# Side-chain swaps in a minibinder against a Pseudomonas Rha family regulator

The target was an Rha family transcriptional regulator from Pseudomonas.

Target sequence: MSRVNHHAGVVGVPRLAVAQYLAGREYRGGLKALSIDMGMDYDLLQAKLNPSKAQYLTPEELERFMALACNNDVLLSISKASGGVAYRPIPMNSAADKYRALSLLSGKCSEIEGFVAEALEQEGTLTGTLYPRLEKLLLEYAQIVLGIVHGAQDSARAG

Starting binder sequence: SIRIIELRLEGFDIEVFVEGDVEESDEEIEARLRPVFRELVEEAKRAGDDDDAMKAALVRVALRHPELQEYDVVARRRQ

The predicted pose of the binder on its target:
């Protein structure tokens, strides 16, 4: 990509309004392309995704947005309020798919271990102030696990 | 609603997302957090252009400055 995303990431699970704003901004082809795909006026979509405006996606519009622009942060932000974890299937069709899926899982485990090690080094213990980041990492781990299970079921049914 | 406070620091754009009912003004929050974000920029400069390294820098700064964990924060390198 000619403009590398230098996104520092959100430390914890973002509020839904922030997650929507960022996902819309990062949509392939930009917000203009998203407005076309949603069948919505560009200026109206921009206002509804802007967390500083008192305008919001309706439930039906949110469903369309989720179908088009959903990412892990949007899934986490919307599902966390109900105590659940929303996820998307991870492909498990080929040997390459399976290796990639297990690498994602292993990589997330390493990321969690790295965070805990660094937190203990800096603070000497795990405290409540660390929980937003640890929570997000653990929820992302859960998303990968559930995505693998779902993807394996889909693969078993193909055919 | 949510207020967006933008800081531009040495080739970085930082967005802080703040609840609209917070009593502090945007200027007060910016002034309080500017030293913290200067630390972030210094960490990010040492990390280079890698997105993973930038995320790690934000995490390290947030560990030292837990008040950042009360905000949604996005930082990105211009260019």
């Amino acid at each position: 990509m000619s403009r590398v995303n230098h996104h520092a990431g959100v430390v914890g699970v973002p509020r839904l309004a922030v997650a929507q704003y960022l996902a819309g901004r990062e949509y392939r082809g930009g917000l203009k392309a998203l407005s076309i795909d949603m069948g919505m006026d560009y200026d109206l979509l921009q206002a509804k995704l802007n967390p500083s405006k008192a305008q919001y996606l309706t439930p039906e519009e949110l469903e369309r947005f989720m179908a088009l622009a959903c990412n892990n942060d949007v899934l986490l932000s919307i599902s966390k309020a109900s105590g659940g974890v929303a996820y998307r299937p991870i492909p498990m069709n080929s040997a390459a798919d399976k290796y990639r899926a297990l690498s994602l899982l292993s990589g997330k485990c390493s990321e969690i271990e790295g965070f805990v090690a660094e937190a203990l080094e800096q603070e000497g213990t795990l405290t409540g102030t660390l929980y937003p980041r640890l929570e997000k990492l653990l929820l992302e781990y859960a998303q990968i696990v559930l995505g693998i299970v779902h993807g394996a079921q889909d693969s078993a049914r193909a055919g | 609603s949510i207020r967006i406070i933008e800081l531009r620091l040495e080739g970085f754009d930082i967005e802080v997302f703040v609840e609209g009912d917070v009593e502090e003004s945007d200027e007060e929050i910016e002034a309080r957090l500017r030293p913290v974000f200067r630390e972030l920029v210094e960490e990010a400069k040492r990390a280079g252009d890698d997105d993973d390294a930038m995320k790690a820098a934000l995490v390290r700064v947030a560990l030292r400055h837990p008040e950042l964990q009360e905000y949604d924060v996005v930082a990105r390198r211009r260019q």

All structures and binding outcomes were computed, and none was measured.

## The binder residues around target Arg15

Carrying Phe17Ile and Glu19Tyr, the first mutant was predicted to bind more weakly than the starting design. On the binder's second strand, Phe17 had lain against target Val18, Tyr21 and Pro51, whereas isoleucine reached only Val18. Tyr19 gave up the salt bridge to target Arg15, and binder Ile2 lost its backbone pairing with target Pro51 and Ser52. Either the missing ring or the missing charge could have been responsible, and neither swap was kept.

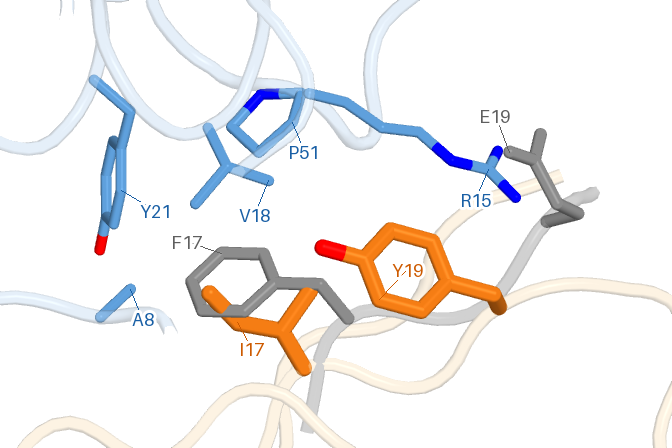
Phe17Ile and Glu19Tyr near target Arg15, Val18, Tyr21 and Pro51, with old side chains gray, new ones orange and target residues blue. In every panel, a dashed line is a polar contact in that particular model; some don't hold up in repeat predictions, and the text doesn't count them.

Due to Asp72Glu, the modelled interaction was reinforced. In the loop before the binder's third strand, either acid rested against target Pro14 and Val18, hydrogen-bonded to the Arg15 backbone and formed a salt bridge with its side chain. The gain appeared nearby, where binder Ala75 paired with the backbone of target His7. The extra methylene may have let the strand settle while preserving the salt bridge. This mutant became the best design so far.

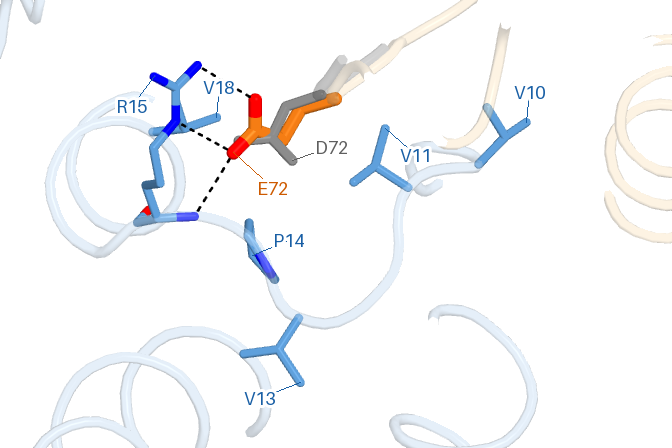
Asp72Glu beside target Pro14, Arg15 and Val18.

## The second helix and the binder's sheet

After Glu19Tyr, Leu58Arg and Arg60Phe, the binder was expected to bind far more loosely, and the swaps were dropped. Glu19 had paired with target Arg15, while Leu58 and Arg60, on the second helix, had met target Ala8 and Glu118, respectively. The mutant could not be placed reliably, so its contacts were unknown. Losing a salt bridge and putting a charge at a nonpolar contact were both plausible costs.

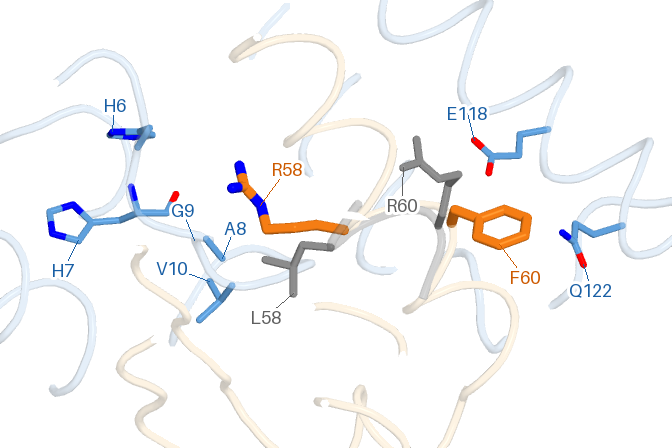
Leu58Arg and Arg60Phe with target Ala8, Val10, Glu118 and Gln122.

Together, Asp49Phe, Lys55Asn and Arg77Tyr made no clear difference to predicted binding and were not adopted. Binder loop position 49 had no lasting contact in either form. Asn55, on the second helix, only grazed target His7, Gly9 and Arg133, and position 77, on the third strand, still just brushed target Val4 and Asn5.

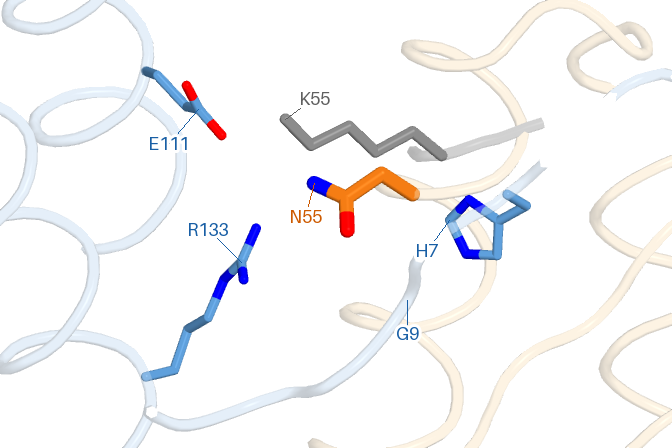
Lys55Asn near target His7, Gly9, Glu111 and Arg133.

If Val74His were made, the prediction indicated, binding would be compromised. On the third strand, histidine kept valine's contact with target Leu22 and added a hydrogen bond to Arg25. However, the binder shifted, and its Ala75 lost the backbone pairing with target His7. A polar ring may have suited this partly nonpolar site poorly despite the new bond. Valine stayed.

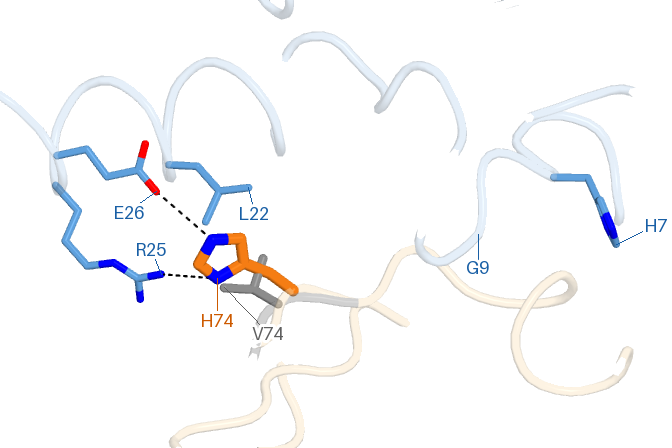
Val74His among target His7, Leu22 and Arg25.

Carrying Glu15Asp, Met54Asn and Glu70Ile, the mutant was predicted to be a far weaker binder than the best design so far and was discarded. On the second strand, the shorter Asp15 kept the salt bridge to target Arg25 but lost the hydrogen bond to Tyr21. Second-helix position 54 traded target His7 for His6, while position 70 remained out of steady contact. Binder Leu63 also left target Phe115, so the disturbance extended beyond the swapped sites.

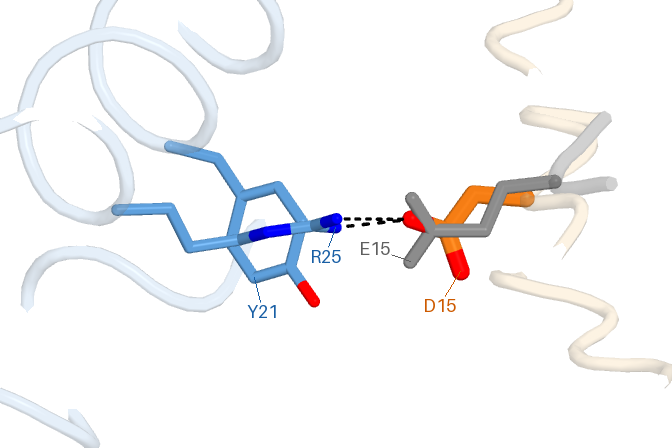
Glu15Asp facing target Tyr21 and Arg25.

## The loop before the third strand and its surroundings

With Asp49Tyr, Arg60Thr and Glu72Ser, the computed interaction was severely undermined, and no dependable bound arrangement emerged. Serine lacked the charge and reach with which Glu72 had held target Arg15, and Arg60 had lain against target Glu118. Asp49 had made no stable contact. The cost could not be divided among the swaps, and none was retained.

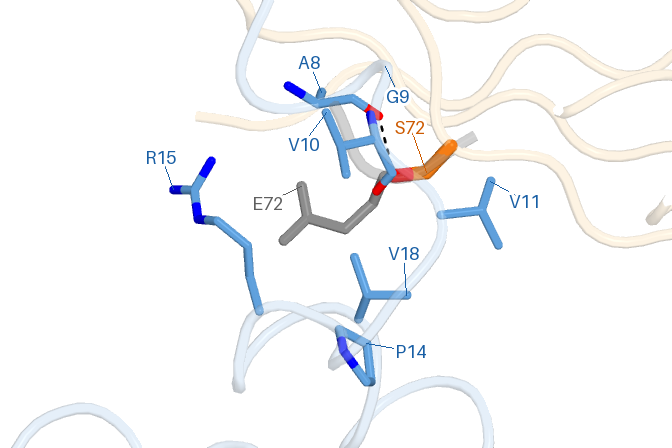
Glu72Ser with target Pro14, Arg15 and Val18.

After Glu72Gln alone, the binder was predicted to bind more loosely. Glutamine, nearly the same shape as glutamate, preserved the contacts with target Pro14 and Val18 and the hydrogen bond to the Arg15 backbone. The salt bridge disappeared, as did the contact of binder Leu63 with target Phe115. This suggested that the negative charge itself mattered, and Glu72 was kept.

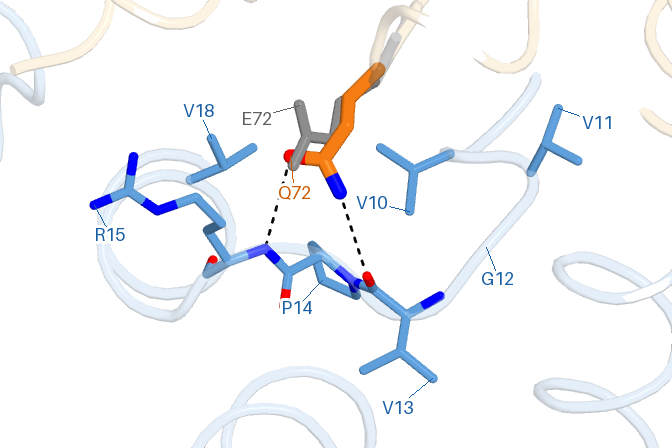
Glu72Gln beside target Pro14, Arg15 and Val18.

Glu15Asp with Leu68Arg made predicted binding far weaker, leaving the binder's position too uncertain to interpret. Glu15 had engaged both target Tyr21 and Arg25, while Leu68, on the third helix, had no steady partner on the target. The shorter acid may have fallen short again, or arginine may have unsettled the binder's own fold. Both swaps were rejected.

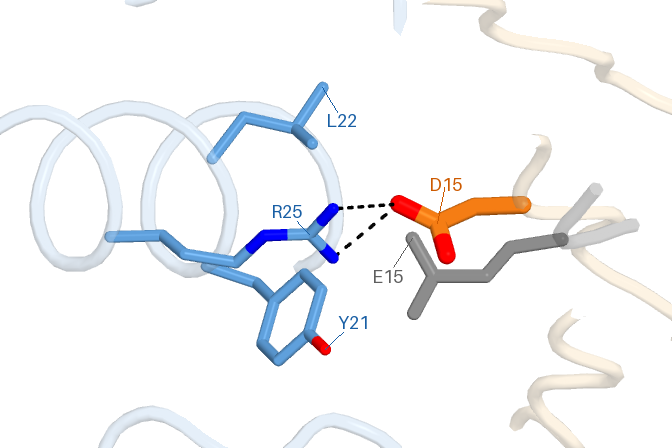
Glu15Asp near target Tyr21, Leu22 and Arg25.

## The third strand and the second helix

If Arg64Ser and Arg76Gln were made, binding would be essentially untouched, according to the prediction. On the third strand, Gln76 removed a positive charge from beside target Arg25 and moved from His6 to hydrogen-bond with Asn5. On the second helix, position 64 lost its backbone hydrogen bond to target Gln122. Gain and loss may have cancelled, and the pair was not carried forward.

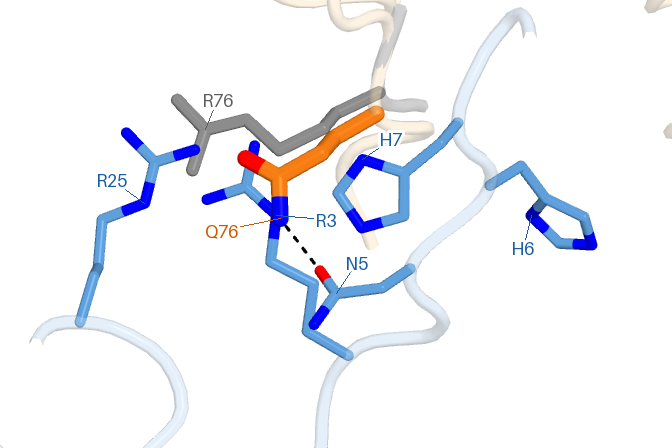
Arg76Gln with target Asn5, His6 and Arg25.

Carrying only Arg77Tyr, the mutant was modelled as a weaker binder than the best design so far. Both side chains merely skimmed the target's N-terminal segment, but binder Ala75 lost its backbone pairing with target His7, and binder Arg76 pressed against the like-charged target Arg25. The strand may have been nudged out of place, although the contacts did not explain why the swap had been tolerated in combination earlier. Arg77 remained.

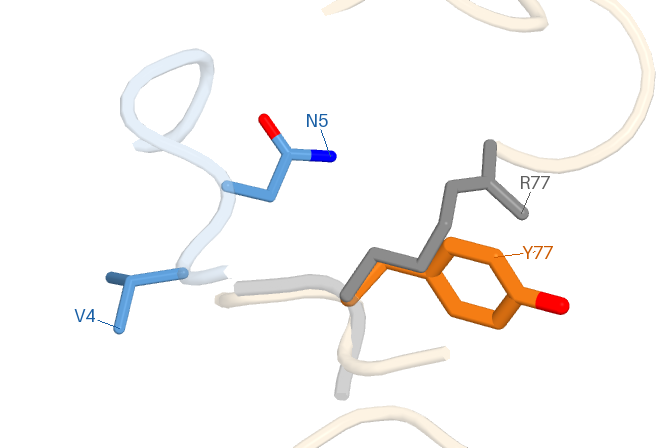
Arg77Tyr next to target Val4 and Asn5.

Due to Leu63Trp and Arg76Gln, the predicted interaction was strengthened. On the second helix, Leu63 had covered target Phe115, Glu118, Ala119 and Gln122, and the broader indole extended this to Glu123 and Leu130. Binder Ala62 also reached target Leu130. Gln76 stayed against target His6 without the repulsion from Arg25. Wider burial and charge relief could both have helped, as neither was tested alone. This mutant became the best design so far.

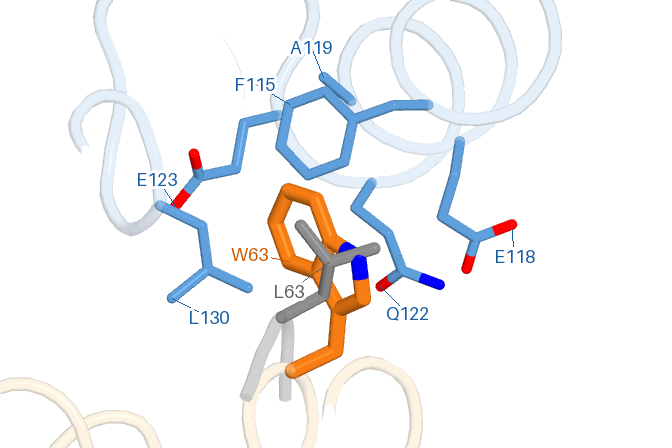
Leu63Trp against target Phe115, Ala119, Gln122, Glu123 and Leu130.

After Leu58Glu, the binder was expected to bind far more loosely. Leucine, on the second helix, had nestled against target Val10, whereas glutamate scarcely reached Val11. The binder moved, parting its Ala62, Trp63 and Pro66 from target Leu130, Glu123 and Thr129, respectively. A carboxylate is costly to strip of water, which probably made it unsuitable for this nonpolar stretch. Leucine was retained.

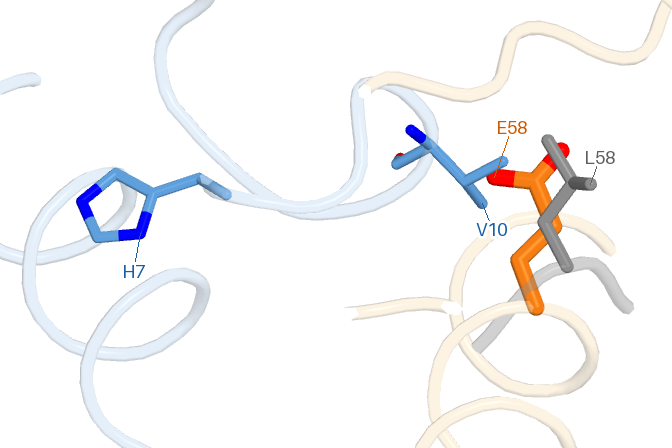
Leu58Glu near target His7 and Val10.

## The centre and rim of the interface

Glu15His, Tyr71His and Val74Ile made computed binding far weaker and were set aside. His15 still met target Tyr21 and hydrogen-bonded to Arg25, but the salt bridge and the hydrogen bond to Tyr21 were gone. Ile74 kept target Leu22 while exchanging His6 and Ala8 for His7, and loop position 71 had no persistent contact either way. The lost acid was a plausible cause, though not an isolated one.

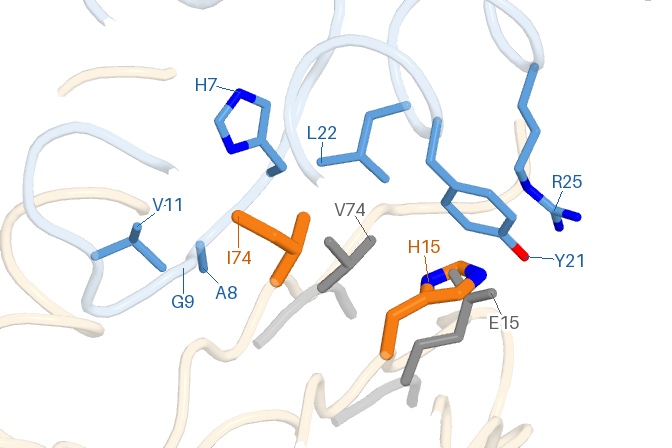
Val74Ile and Glu15His with target His7, Tyr21, Leu22 and Arg25.

If Ser1Thr were made, binding would be expected to stay much the same. At the binder's N-terminus, serine had only brushed target Pro51, while threonine leaned on Ser52 and Ala54. Extra contact at a presumably mobile chain end seemed to be worth little, and Ser1 stayed.

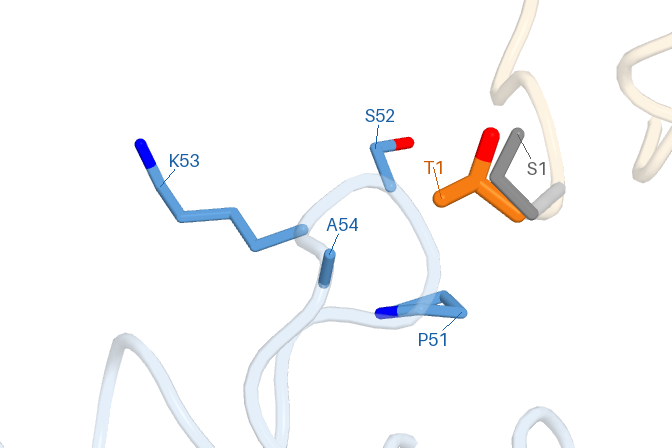
Ser1Thr beside target Pro51, Ser52 and Ala54.

Carrying Lys55Arg, the mutant was predicted to bind about as well as the best design so far. This second-helix side chain left target His7 to lie against Arg133, where repulsion between like charges may have offset any benefit of contact. The swap was not kept.

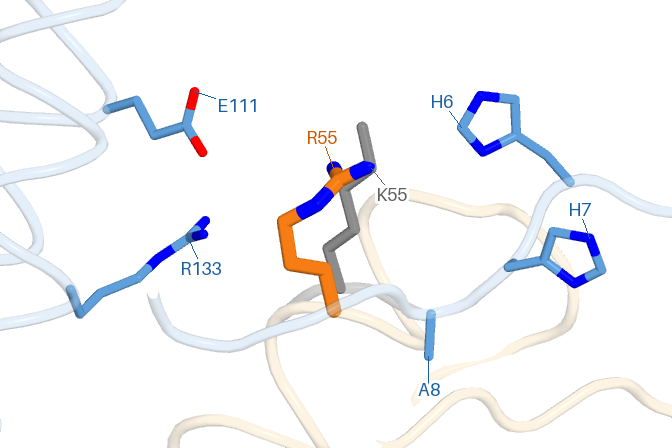
Lys55Arg with target His7, Glu111 and Arg133.

Due to Ala44Leu, Gln69Leu and Val74Phe, the modelled interaction was reinforced. Phe74 spanned target His7, Gly9, Val10 and Leu22, where valine had met His6, Ala8 and Leu22. On the third helix, Leu69 kept target Val11 and added Leu130, while Leu44, on the first helix, only grazed target Ala8. Binder Asp49 and Asp51 also gained contact with target His6, and Asp51 hydrogen-bonded to the target's His7 backbone. Fuller nonpolar packing was a likely explanation, but no single swap could be credited. All three entered the best design so far.

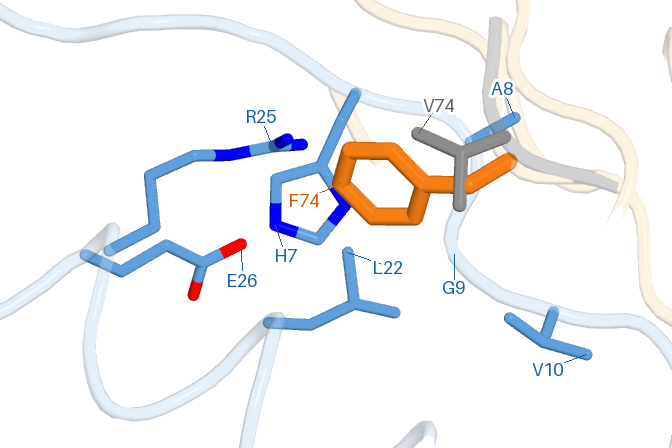
Val74Phe among target His7, Gly9, Val10 and Leu22.

After Asp51Ile and Glu72Asp, the binder was predicted to bind far more loosely. On the second helix, Ile51 still touched target His6 but lost the hydrogen bonds to that residue and the His7 backbone. The shorter Asp72 lost target Val10, Val18 and the Arg15 salt bridge. This agreed with the earlier preference for glutamate, although both swaps may have contributed, and neither was adopted.

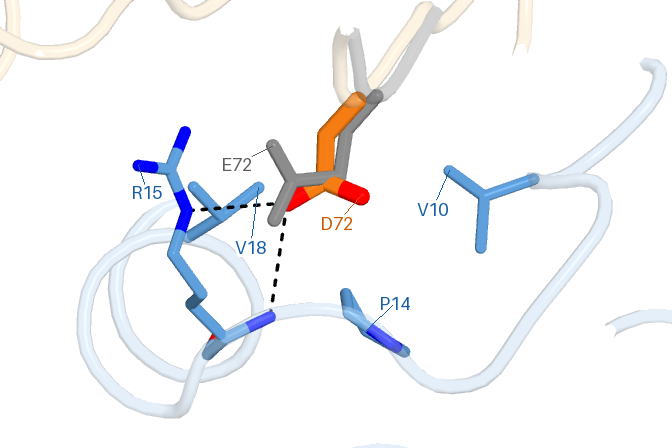
Glu72Asp with target Val10, Pro14, Arg15 and Val18.

Lys45Arg and Arg46Glu left computed binding about the same and were not carried forward. Neither first-helix position steadily touched the target before or after, which probably explained why even a charge reversal was tolerated. Binder Lys55 moved from target Arg133 to Ala8 without evident consequence.

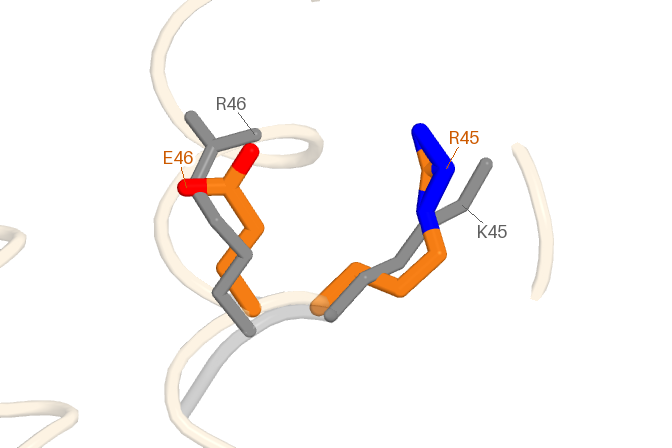
Lys45Arg and Arg46Glu, with no target residue near enough to be drawn.

## The interface as a whole

The best design overall carried Ala44Leu, Leu63Trp, Gln69Leu, Asp72Glu, Val74Phe and Arg76Gln. It was predicted to bind far better than the starting design, and its interface was modelled with confidence.

Final binder sequence: SIRIIELRLEGFDIEVFVEGDVEESDEEIEARLRPVFRELVEELKRAGDDDDAMKAALVRVAWRHPELLEYEVFAQRRQ

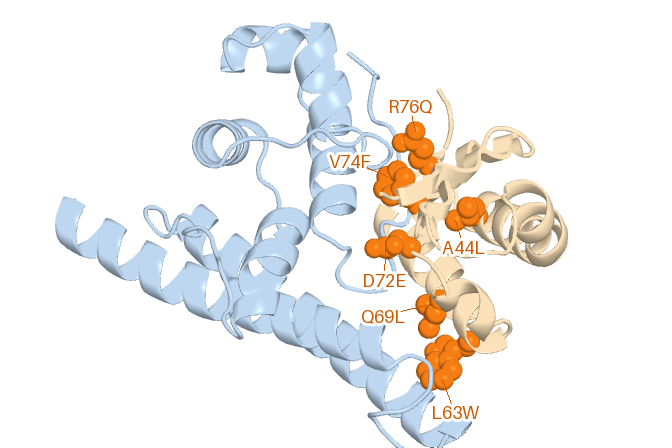
The final complex, with the target pale blue, the binder pale orange and side chains that differ from the start as orange spheres.

The predictions favored long acidic side chains opposite target Arg15 and Arg25. The clearest case was binder Glu72, which outperformed both the shorter aspartate and the neutral glutamine at target Arg15. Binder Glu15, bridging target Tyr21 and Arg25, and Glu19, facing Arg15, also appeared worth keeping, though they were only changed alongside other residues.

Elsewhere, the favored designs offered nonpolar bulk: Leu58 and Leu69 against target Val11, Phe74 between the target's N-terminal segment and Leu22, Trp63 across the helix bearing target Phe115, and Phe17 against target Val18, Tyr21 and Pro51. Of these, only Leu58 was supported by a single swap. Binder Asp51, a neutral Gln76 and backbone pairing along the first and third strands completed the modelled interface.

The predictions argued against a charge at binder position 58, histidine at 74, shortened or neutralized acids at 15 and 72, and changes that loosened the third strand's backbone pairing. They gave little reason to alter positions 1, 45, 46 or 55.